# Mutating an antibody Fv against the U-box domain of Arabidopsis U-box protein 34

The target is the U-box domain of U-box domain-containing protein 34 from Arabidopsis thaliana: RAPSHYFCPILREIMEEPEIAADGFTYERKAILAWLEKHNISPVTRQKLDHFKLTPNHTLRSAIRDWKSRVRFS

The starting binder is an antibody Fv: VH: QVQLVQSGAEVKKPGASVKVSCKAFGYSLIFYYVHWVRQAPGQGLEWVGWILFEFGYKNYAQKFQGRVTMTRDTSISTAYMELSRLRSDDTAVYYCARFIIGRNYFDIWGQGTMVTVSS VL: DIQMTQSPSSVSASVGDRVTIACRASESVYNNLNWYQQRPGKAPQLLIYAASNLQSGVPSRFSGSGSGTDFTLTINSLQPEDFATYYCQQAGGRTSTFGGGTKLEIK

Structure prediction before any mutation:
Amino acid sequence: RAPSHYFCPILREIMEEPEIAADGFTYERKAILAWLEKHNISPVTRQKLDHFKLTPNHTLRSAIRDWKSRVRFS
Amino acid sequence: QVQLVQSGAEVKKPGASVKVSCKAFGYSLIFYYVHWVRQAPGQGLEWVGWILFEFGYKNYAQKFQGRVTMTRDTSISTAYMELSRLRSDDTAVYYCARFIIGRNYFDIWGQGTMVTVSS
Amino acid sequence: DIQMTQSPSSVSASVGDRVTIACRASESVYNNLNWYQQRPGKAPQLLIYAASNLQSGVPSRFSGSGSGTDFTLTINSLQPEDFATYYCQQAGGRTSTFGGGTKLEIK
């Protein structure tokens, strides 16, 4: 089973394009973009976000892809 | 005081459909999934699926794929579960329960809706 | 789907006893394991979340332990109100699955 931090907090699916938001949490890109179109509050902390910039989480994306390749060969 | 209030008991014949409602009082569902869990008489709890209230994203247990539809009406804070092609083993109490984004547990449950399927 | 195996299916005990209930997942759920209490005719109520955290208002005689695949709910010094059915639940991913339940009966 995939580690719990590979799952989007909003969609509860393993992320394809993990993005770091202002709250320090990582989300699936399309889910957090849809959220920020409607809300300025963190989905997780319920506190106001300082900004709406998203940063790709390259380390997590690589970890997820490596995990997927191991599951495929086991 | 926060509550989830479900629609009343239903009696249905095999092959019919049933739609159960779950209305939230005293709070917004913006941050919540609404899950549906059923319990056949004398049996354990069985997860049916969830809907993310704000955006309508859904996930159903494999057993119910193709027979269950979860919807919501954000204007009246109400979630719905519809189960089609009913059969006698769908007889159960159907609960809604809420689940906040970022946590992994049900904190509030509805009172349950008895659905009886008999010929 | 993840299978949750709960044991025993029933247990008889007396007020004041210590009872332990086990839950096993078919694959690691890390600490994403919850325990619920259900009294007859009522909706379940949360007791323990994330394996070991007591929900607000739950008596300290309840405790949870374990991680990965093996989890335990312990009830110290049973009270009359503790005779109910207990369920474990995994909920850390896309789906959720309940154990089969443990009915705790008065001896």

The site combines a helical face of the target, bearing A31, A34, W35 and K38, with loops at the N-terminus, around P9 to R12, and from H39 to R46. Binder residues are marked HC for the heavy chain or LC for the light chain, and unmarked residues belong to the target. Numbering is sequential along each chain and follows no antibody scheme.

All structures and mutation effects are inferred by computation, not measured. Each mutant is made from the best design so far, called the template, and compared with it.

## HC F31Y

The binder bearing HC F31Y is predicted to stick to the target less well than the template. In CDR-H1, the phenylalanine lies against W35, I41, P43 and R46. Tyrosine keeps these contacts except the one with P43, suggesting that the added hydroxyl fits poorly in this largely nonpolar patch.

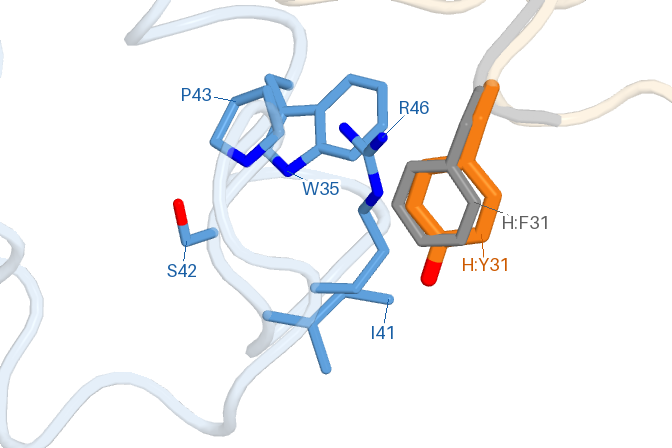
HC F31Y, with the old side chain in gray, the new one in orange, and target W35, I41, P43 and R46 in blue. These views use one predicted model apiece and draw its polar contacts as dashes; some don't hold up in repeat predictions, and the text doesn't count them.

## LC Y30M

In the LC Y30M mutant, the modelled interaction is about preserved. The CDR-L1 tyrosine hydrogen-bonds to the backbone of R1 and rests on A2 and P3, whereas methionine only grazes S4. HC I101 also loses contact with W35. The tyrosine's hold on the target's N-terminus appears dispensable, but with no gain the template stays.

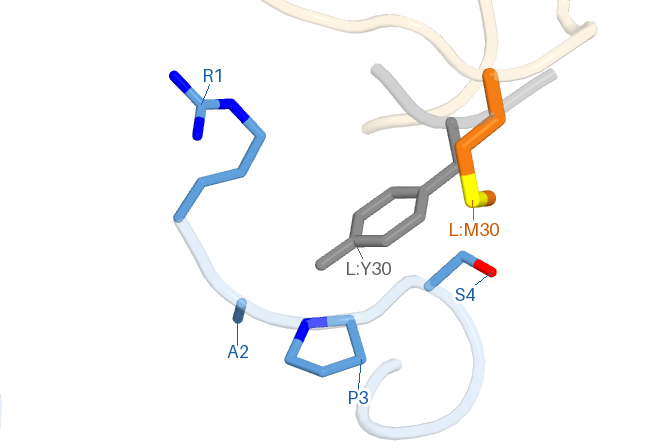
LC Y30M beside target R1, A2, P3 and S4.

## HC I30N

The predicted affinity of HC I30N is far lower than the template's. The CDR-H1 isoleucine sits against H39, and a polar amide may be a poor substitute for its nonpolar surface. The mutant cannot be placed reliably on the target, so there are no new contacts to check this against.

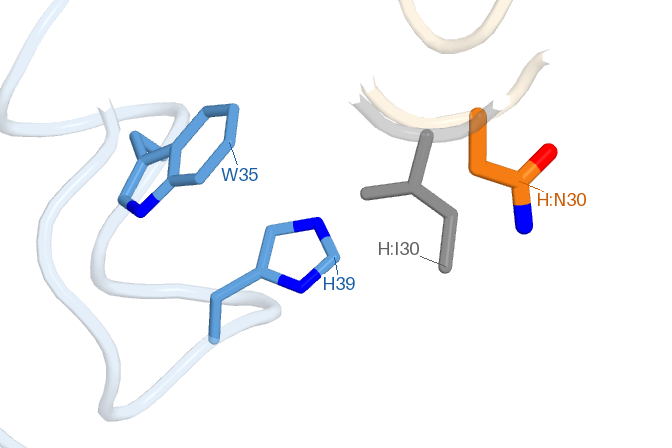
HC I30N near target W35 and H39.

## LC R94A

With LC R94A, the binder is expected to hold the target better than the template does. The CDR-L3 arginine lies against E13 and forms a salt bridge with it, while alanine merely brushes R12. These contacts do not explain the gain, though an exposed salt bridge may not repay the cost of ordering a long side chain. This mutant becomes the template.

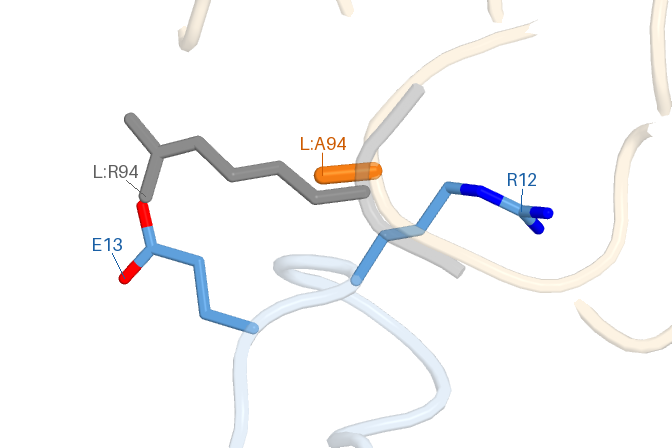
LC R94A with target R12 and E13.

## HC F55L/I100L

In HC F55L/I100L, the computed interaction is strengthened. In CDR-H2, HC L55 covers A34, W35 and K38 as the phenylalanine did, and in CDR-H3, HC L100 keeps the contact with R46.

The contact changes lie elsewhere. HC E54 settles against W35 and K38, and the backbone of HC R103 gains a hydrogen bond to R12. Meanwhile LC I2 leaves R1, and LC N32 loses a hydrogen bond to S4. A smaller side chain may let CDR-H2 fit the helix more closely, but neither mutation is tested alone. Both are carried forward.

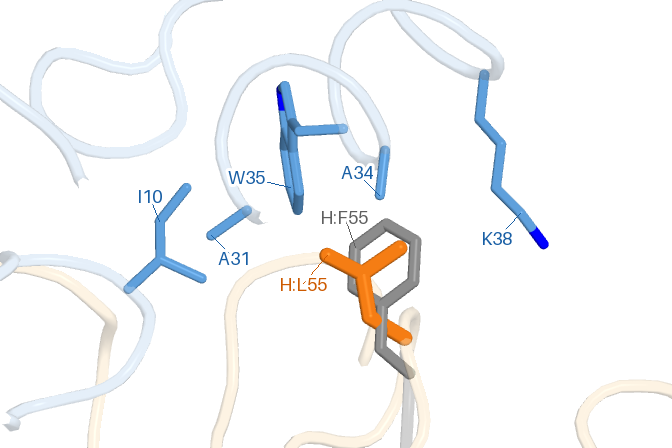
HC F55L against target A34, W35 and K38.

## HC L55T

Predicted affinity falls far below the template's with HC L55T. Leucine spans A34, W35 and K38, but threonine finds no stable contact. HC E54 also comes away from K38, although LC I2 regains R1. Threonine is probably too short and polar to cover this face of the helix.

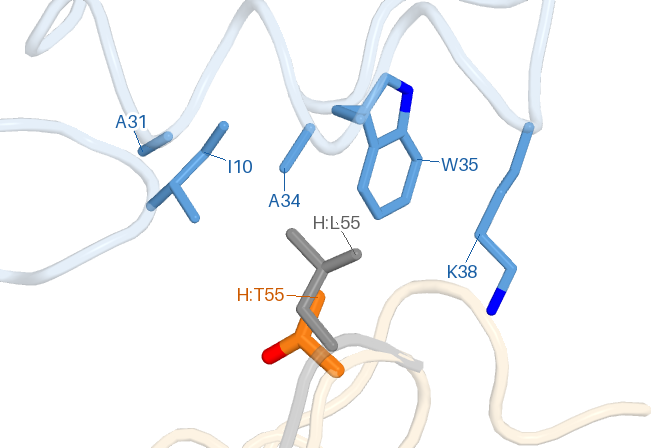
HC L55T facing target A34, W35 and K38.

## HC N104Q/LC A94F

The binder bearing HC N104Q/LC A94F is predicted to stick far worse than the template. In CDR-H3, glutamine still hydrogen-bonds to R12. In CDR-L3, the template's alanine now has a backbone-to-backbone hydrogen bond with R12, which phenylalanine trades for packing against F7, R12 and E13.

HC R103 loses its backbone bond to R12, and LC Y30 lets go of R1 and P3. Extra bulk may distort the hydrogen bonding around R12, but the loss cannot be assigned to either mutation.

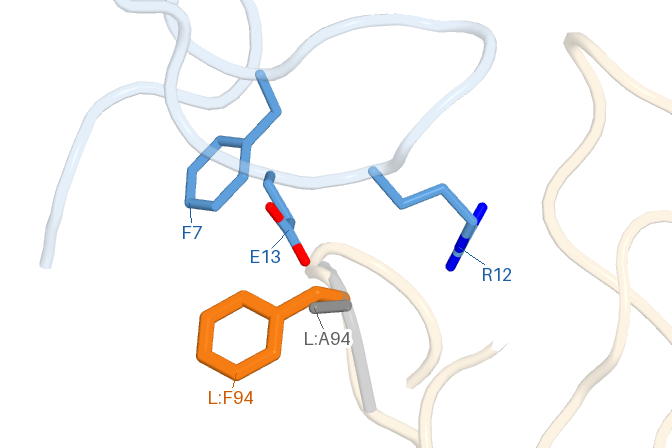
LC A94F among target F7, R12 and E13.

## HC R103K

HC R103K leaves the modelled interaction much as it is. This CDR-H3 residue bonds to R12 through its backbone, which lysine does too. The close approach of its positive charge to R46 disappears, as does a hydrogen bond from LC E27 to the R1 backbone. The backbone may matter more here than the choice of basic side chain. The template keeps arginine.

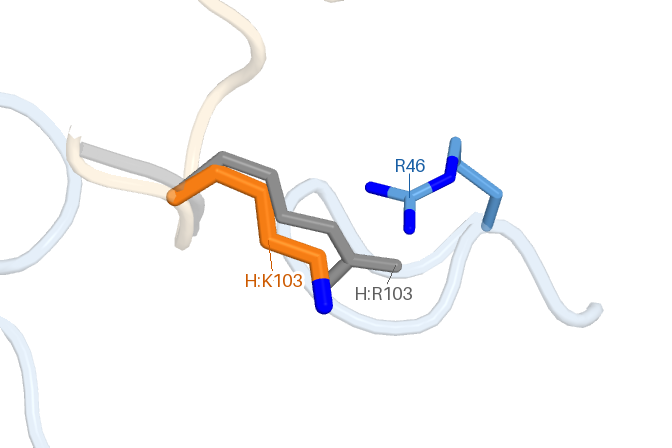
HC R103K near target R46.

## HC N104R

Compared with the template, HC N104R has lower predicted affinity. Asparagine's hydrogen bond to R12 gives way to a positive charge beside that same arginine. The HC R103 backbone bond to R12 goes too, along with the bonds from LC E27 and LC Y30 to the R1 backbone. Repulsion and added length are both plausible causes.

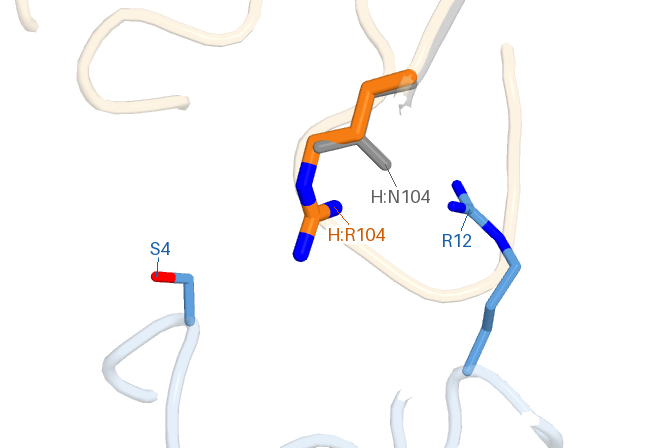
HC N104R with target S4 and R12.

## HC G102I

The HC G102I binder is expected to grip the target less well than the template. The CDR-H3 glycine only skims P9 and V44, while isoleucine rests against V44. HC L52 and HC I101 also reach I10, and the LC G92 backbone bonds to R12.

In exchange, HC L55 loses K38, HC L100 loses R46 and HC I101 loses W35. A branched residue in place of flexible glycine may reshape the loop at the expense of more useful contacts.

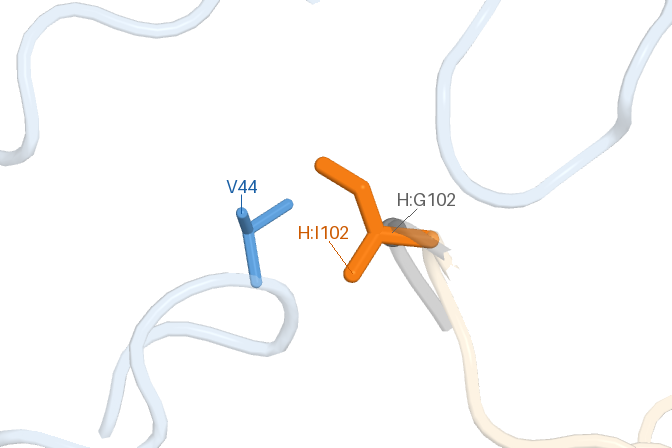
HC G102I next to target V44.

## HC N59R

In the HC N59R mutant, the computed interaction is essentially preserved. The CDR-H2 asparagine hardly reaches E13, and arginine forms a salt bridge with it. The attraction may do no more than offset the cost of stripping water from the charges. The mutation is not kept.

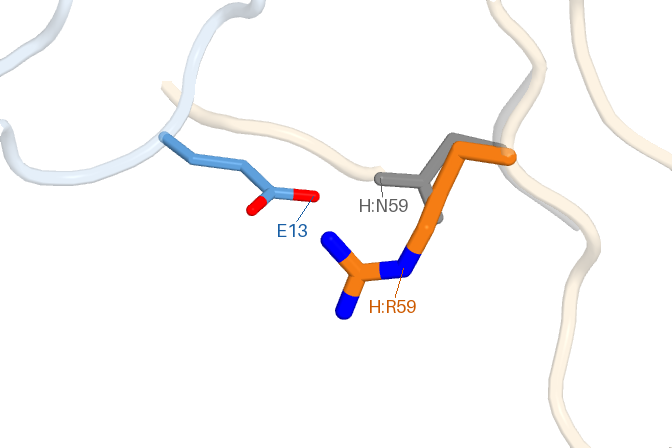
HC N59R beside target E13.

## LC A91D

The predicted affinity of LC A91D is about the same as the template's. The CDR-L3 alanine bonds to R12 through its backbone, whereas aspartate makes a salt bridge. HC I101 gains contact with P9, and LC A94 with F7.

However, R12 loses its hydrogen bonds to HC R103 and HC N104, and R46 loses its bond to the HC I101 backbone. The salt bridge seems to displace about as much as it adds, and the template stands.

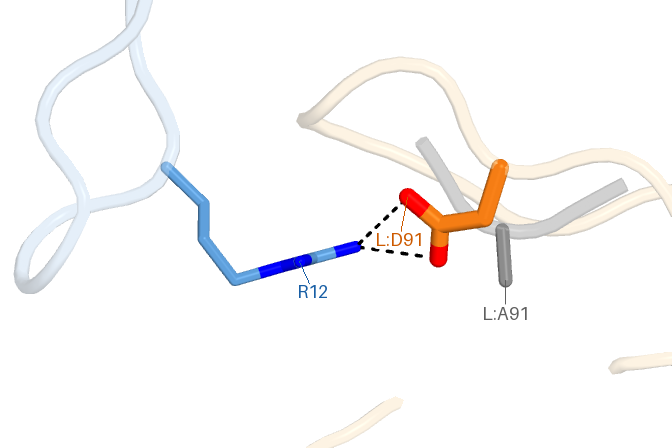
LC A91D with target R12.

## HC E54I

The binder bearing HC E54I is predicted to stick far less well than the template. The CDR-H2 glutamate lies along W35, K38 and H39 and hydrogen-bonds to H39. Isoleucine retains only W35, which HC I30 no longer touches. This end of the helix appears to need a polar partner, a role that isoleucine cannot fill.

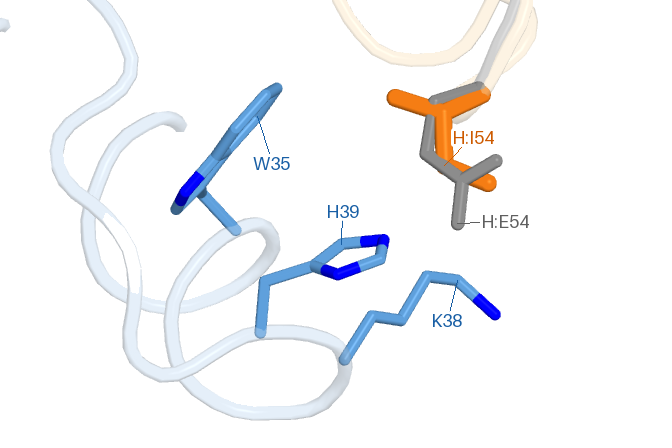
HC E54I near target W35, K38 and H39.

## HC F99M

HC F99M strengthens the modelled interaction. Both side chains lie against R12 from CDR-H3, and the only contact change is the loss of the LC E27 bond to the R1 backbone. The contacts leave the gain unexplained, although flexible methionine may fit around the arginine better than a rigid ring. This mutant becomes the template.

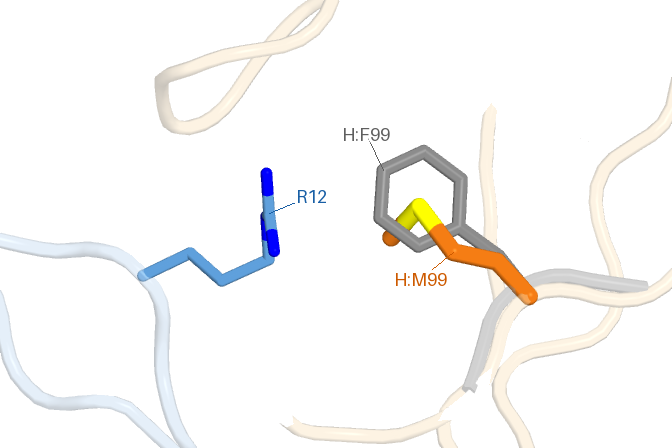
HC F99M against target R12.

## HC F31E/N104D

The computed affinity of HC F31E/N104D is lower than the template's. HC E31 keeps the contact with R46 but gives up the ring's packing against W35, I41 and P43. HC D104 turns the hydrogen bond with R12 into a salt bridge, and HC Y57 loses I10. Lost nonpolar packing is a plausible cause, though the effects of the mutations cannot be separated.

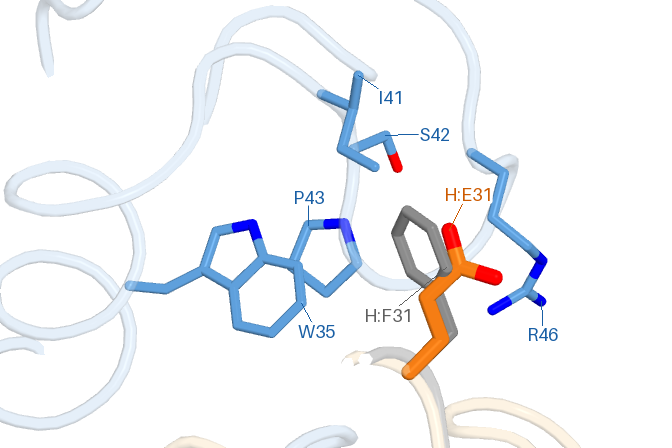
HC F31E among target W35, I41, P43 and R46.

## HC L55R

With HC L55R, the binder is expected to hold the target far worse than the template. Leucine here covers A34 and W35, while arginine loses that packing and brings a positive charge close to K38. HC I30, HC E54 and HC Y57 come away from W35, K38 and A31 respectively, though LC E27 gains contact with R1. As with threonine, a polar side chain seems ill suited to this surface.

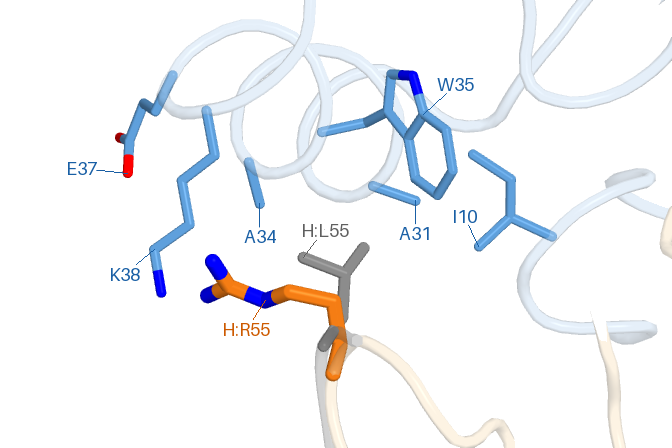
HC L55R facing target A34, W35, E37 and K38.

## HC Y57I

In the HC Y57I mutant, the predicted interaction is roughly preserved. The CDR-H2 tyrosine touches I10, L11 and A31, and isoleucine keeps only L11. Nonpolar contact with L11 may be enough at this position. The template retains tyrosine.

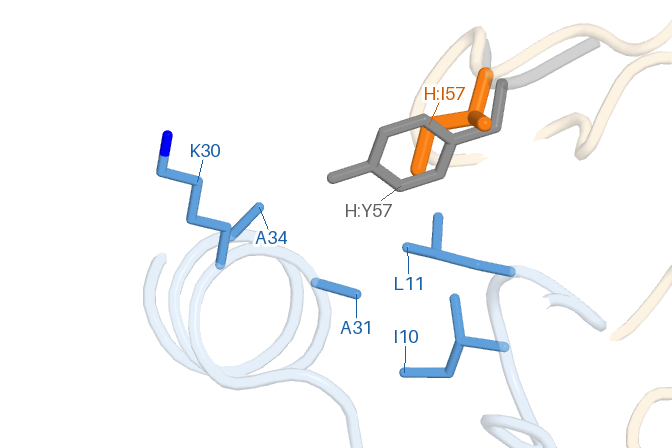
HC Y57I near target I10, L11 and A31.

## HC F55L/F99M/I100L with LC R94A

The last template is the best design overall. It is predicted to bind far better than the starting Fv, and its interface is modelled with confidence.

Final sequence: VH: QVQLVQSGAEVKKPGASVKVSCKAFGYSLIFYYVHWVRQAPGQGLEWVGWILFELGYKNYAQKFQGRVTMTRDTSISTAYMELSRLRSDDTAVYYCARMLIGRNYFDIWGQGTMVTVSS VL: DIQMTQSPSSVSASVGDRVTIACRASESVYNNLNWYQQRPGKAPQLLIYAASNLQSGVPSRFSGSGSGTDFTLTINSLQPEDFATYYCQQAGGATSTFGGGTKLEIK

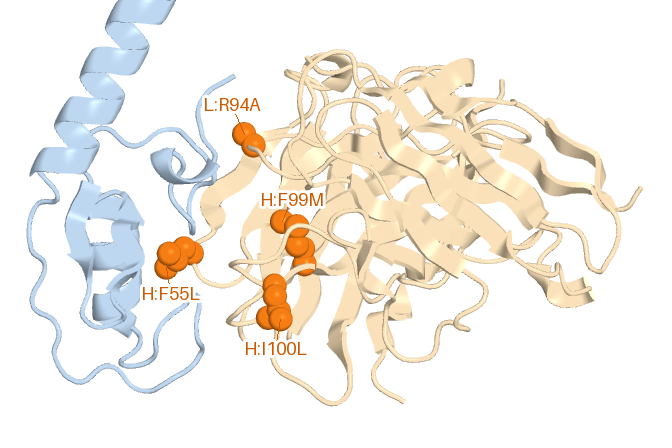
The final complex, with the target in pale blue, the binder in pale orange, and side chains that differ from the start as orange spheres.

## What this target wants

Around W35, the predictions favor nonpolar side chains: HC I30, HC F31 and HC L55, with HC I101 alongside. Polar or charged replacements tried on this patch fare worse. At its edge the preference changes, and HC E54, which hydrogen-bonds to H39, is strongly favored over isoleucine.

Around R12, they favor packing from flexible HC M99 and a short amide at HC N104, amid backbone hydrogen bonds from HC R103, LC A91 and LC G93. Small residues are preferred at LC A94 and HC G102. HC L100 and the HC I101 backbone engage R46, while LC Y30, HC Y57 and HC R103 each tolerate the replacement tried.

The predictions argue against arginine at HC 55 or HC 104, where it meets the like charge of K38 or R12. They also give no reason to chase salt bridges, since no mutant that adds one to R12 or E13 improves on its template.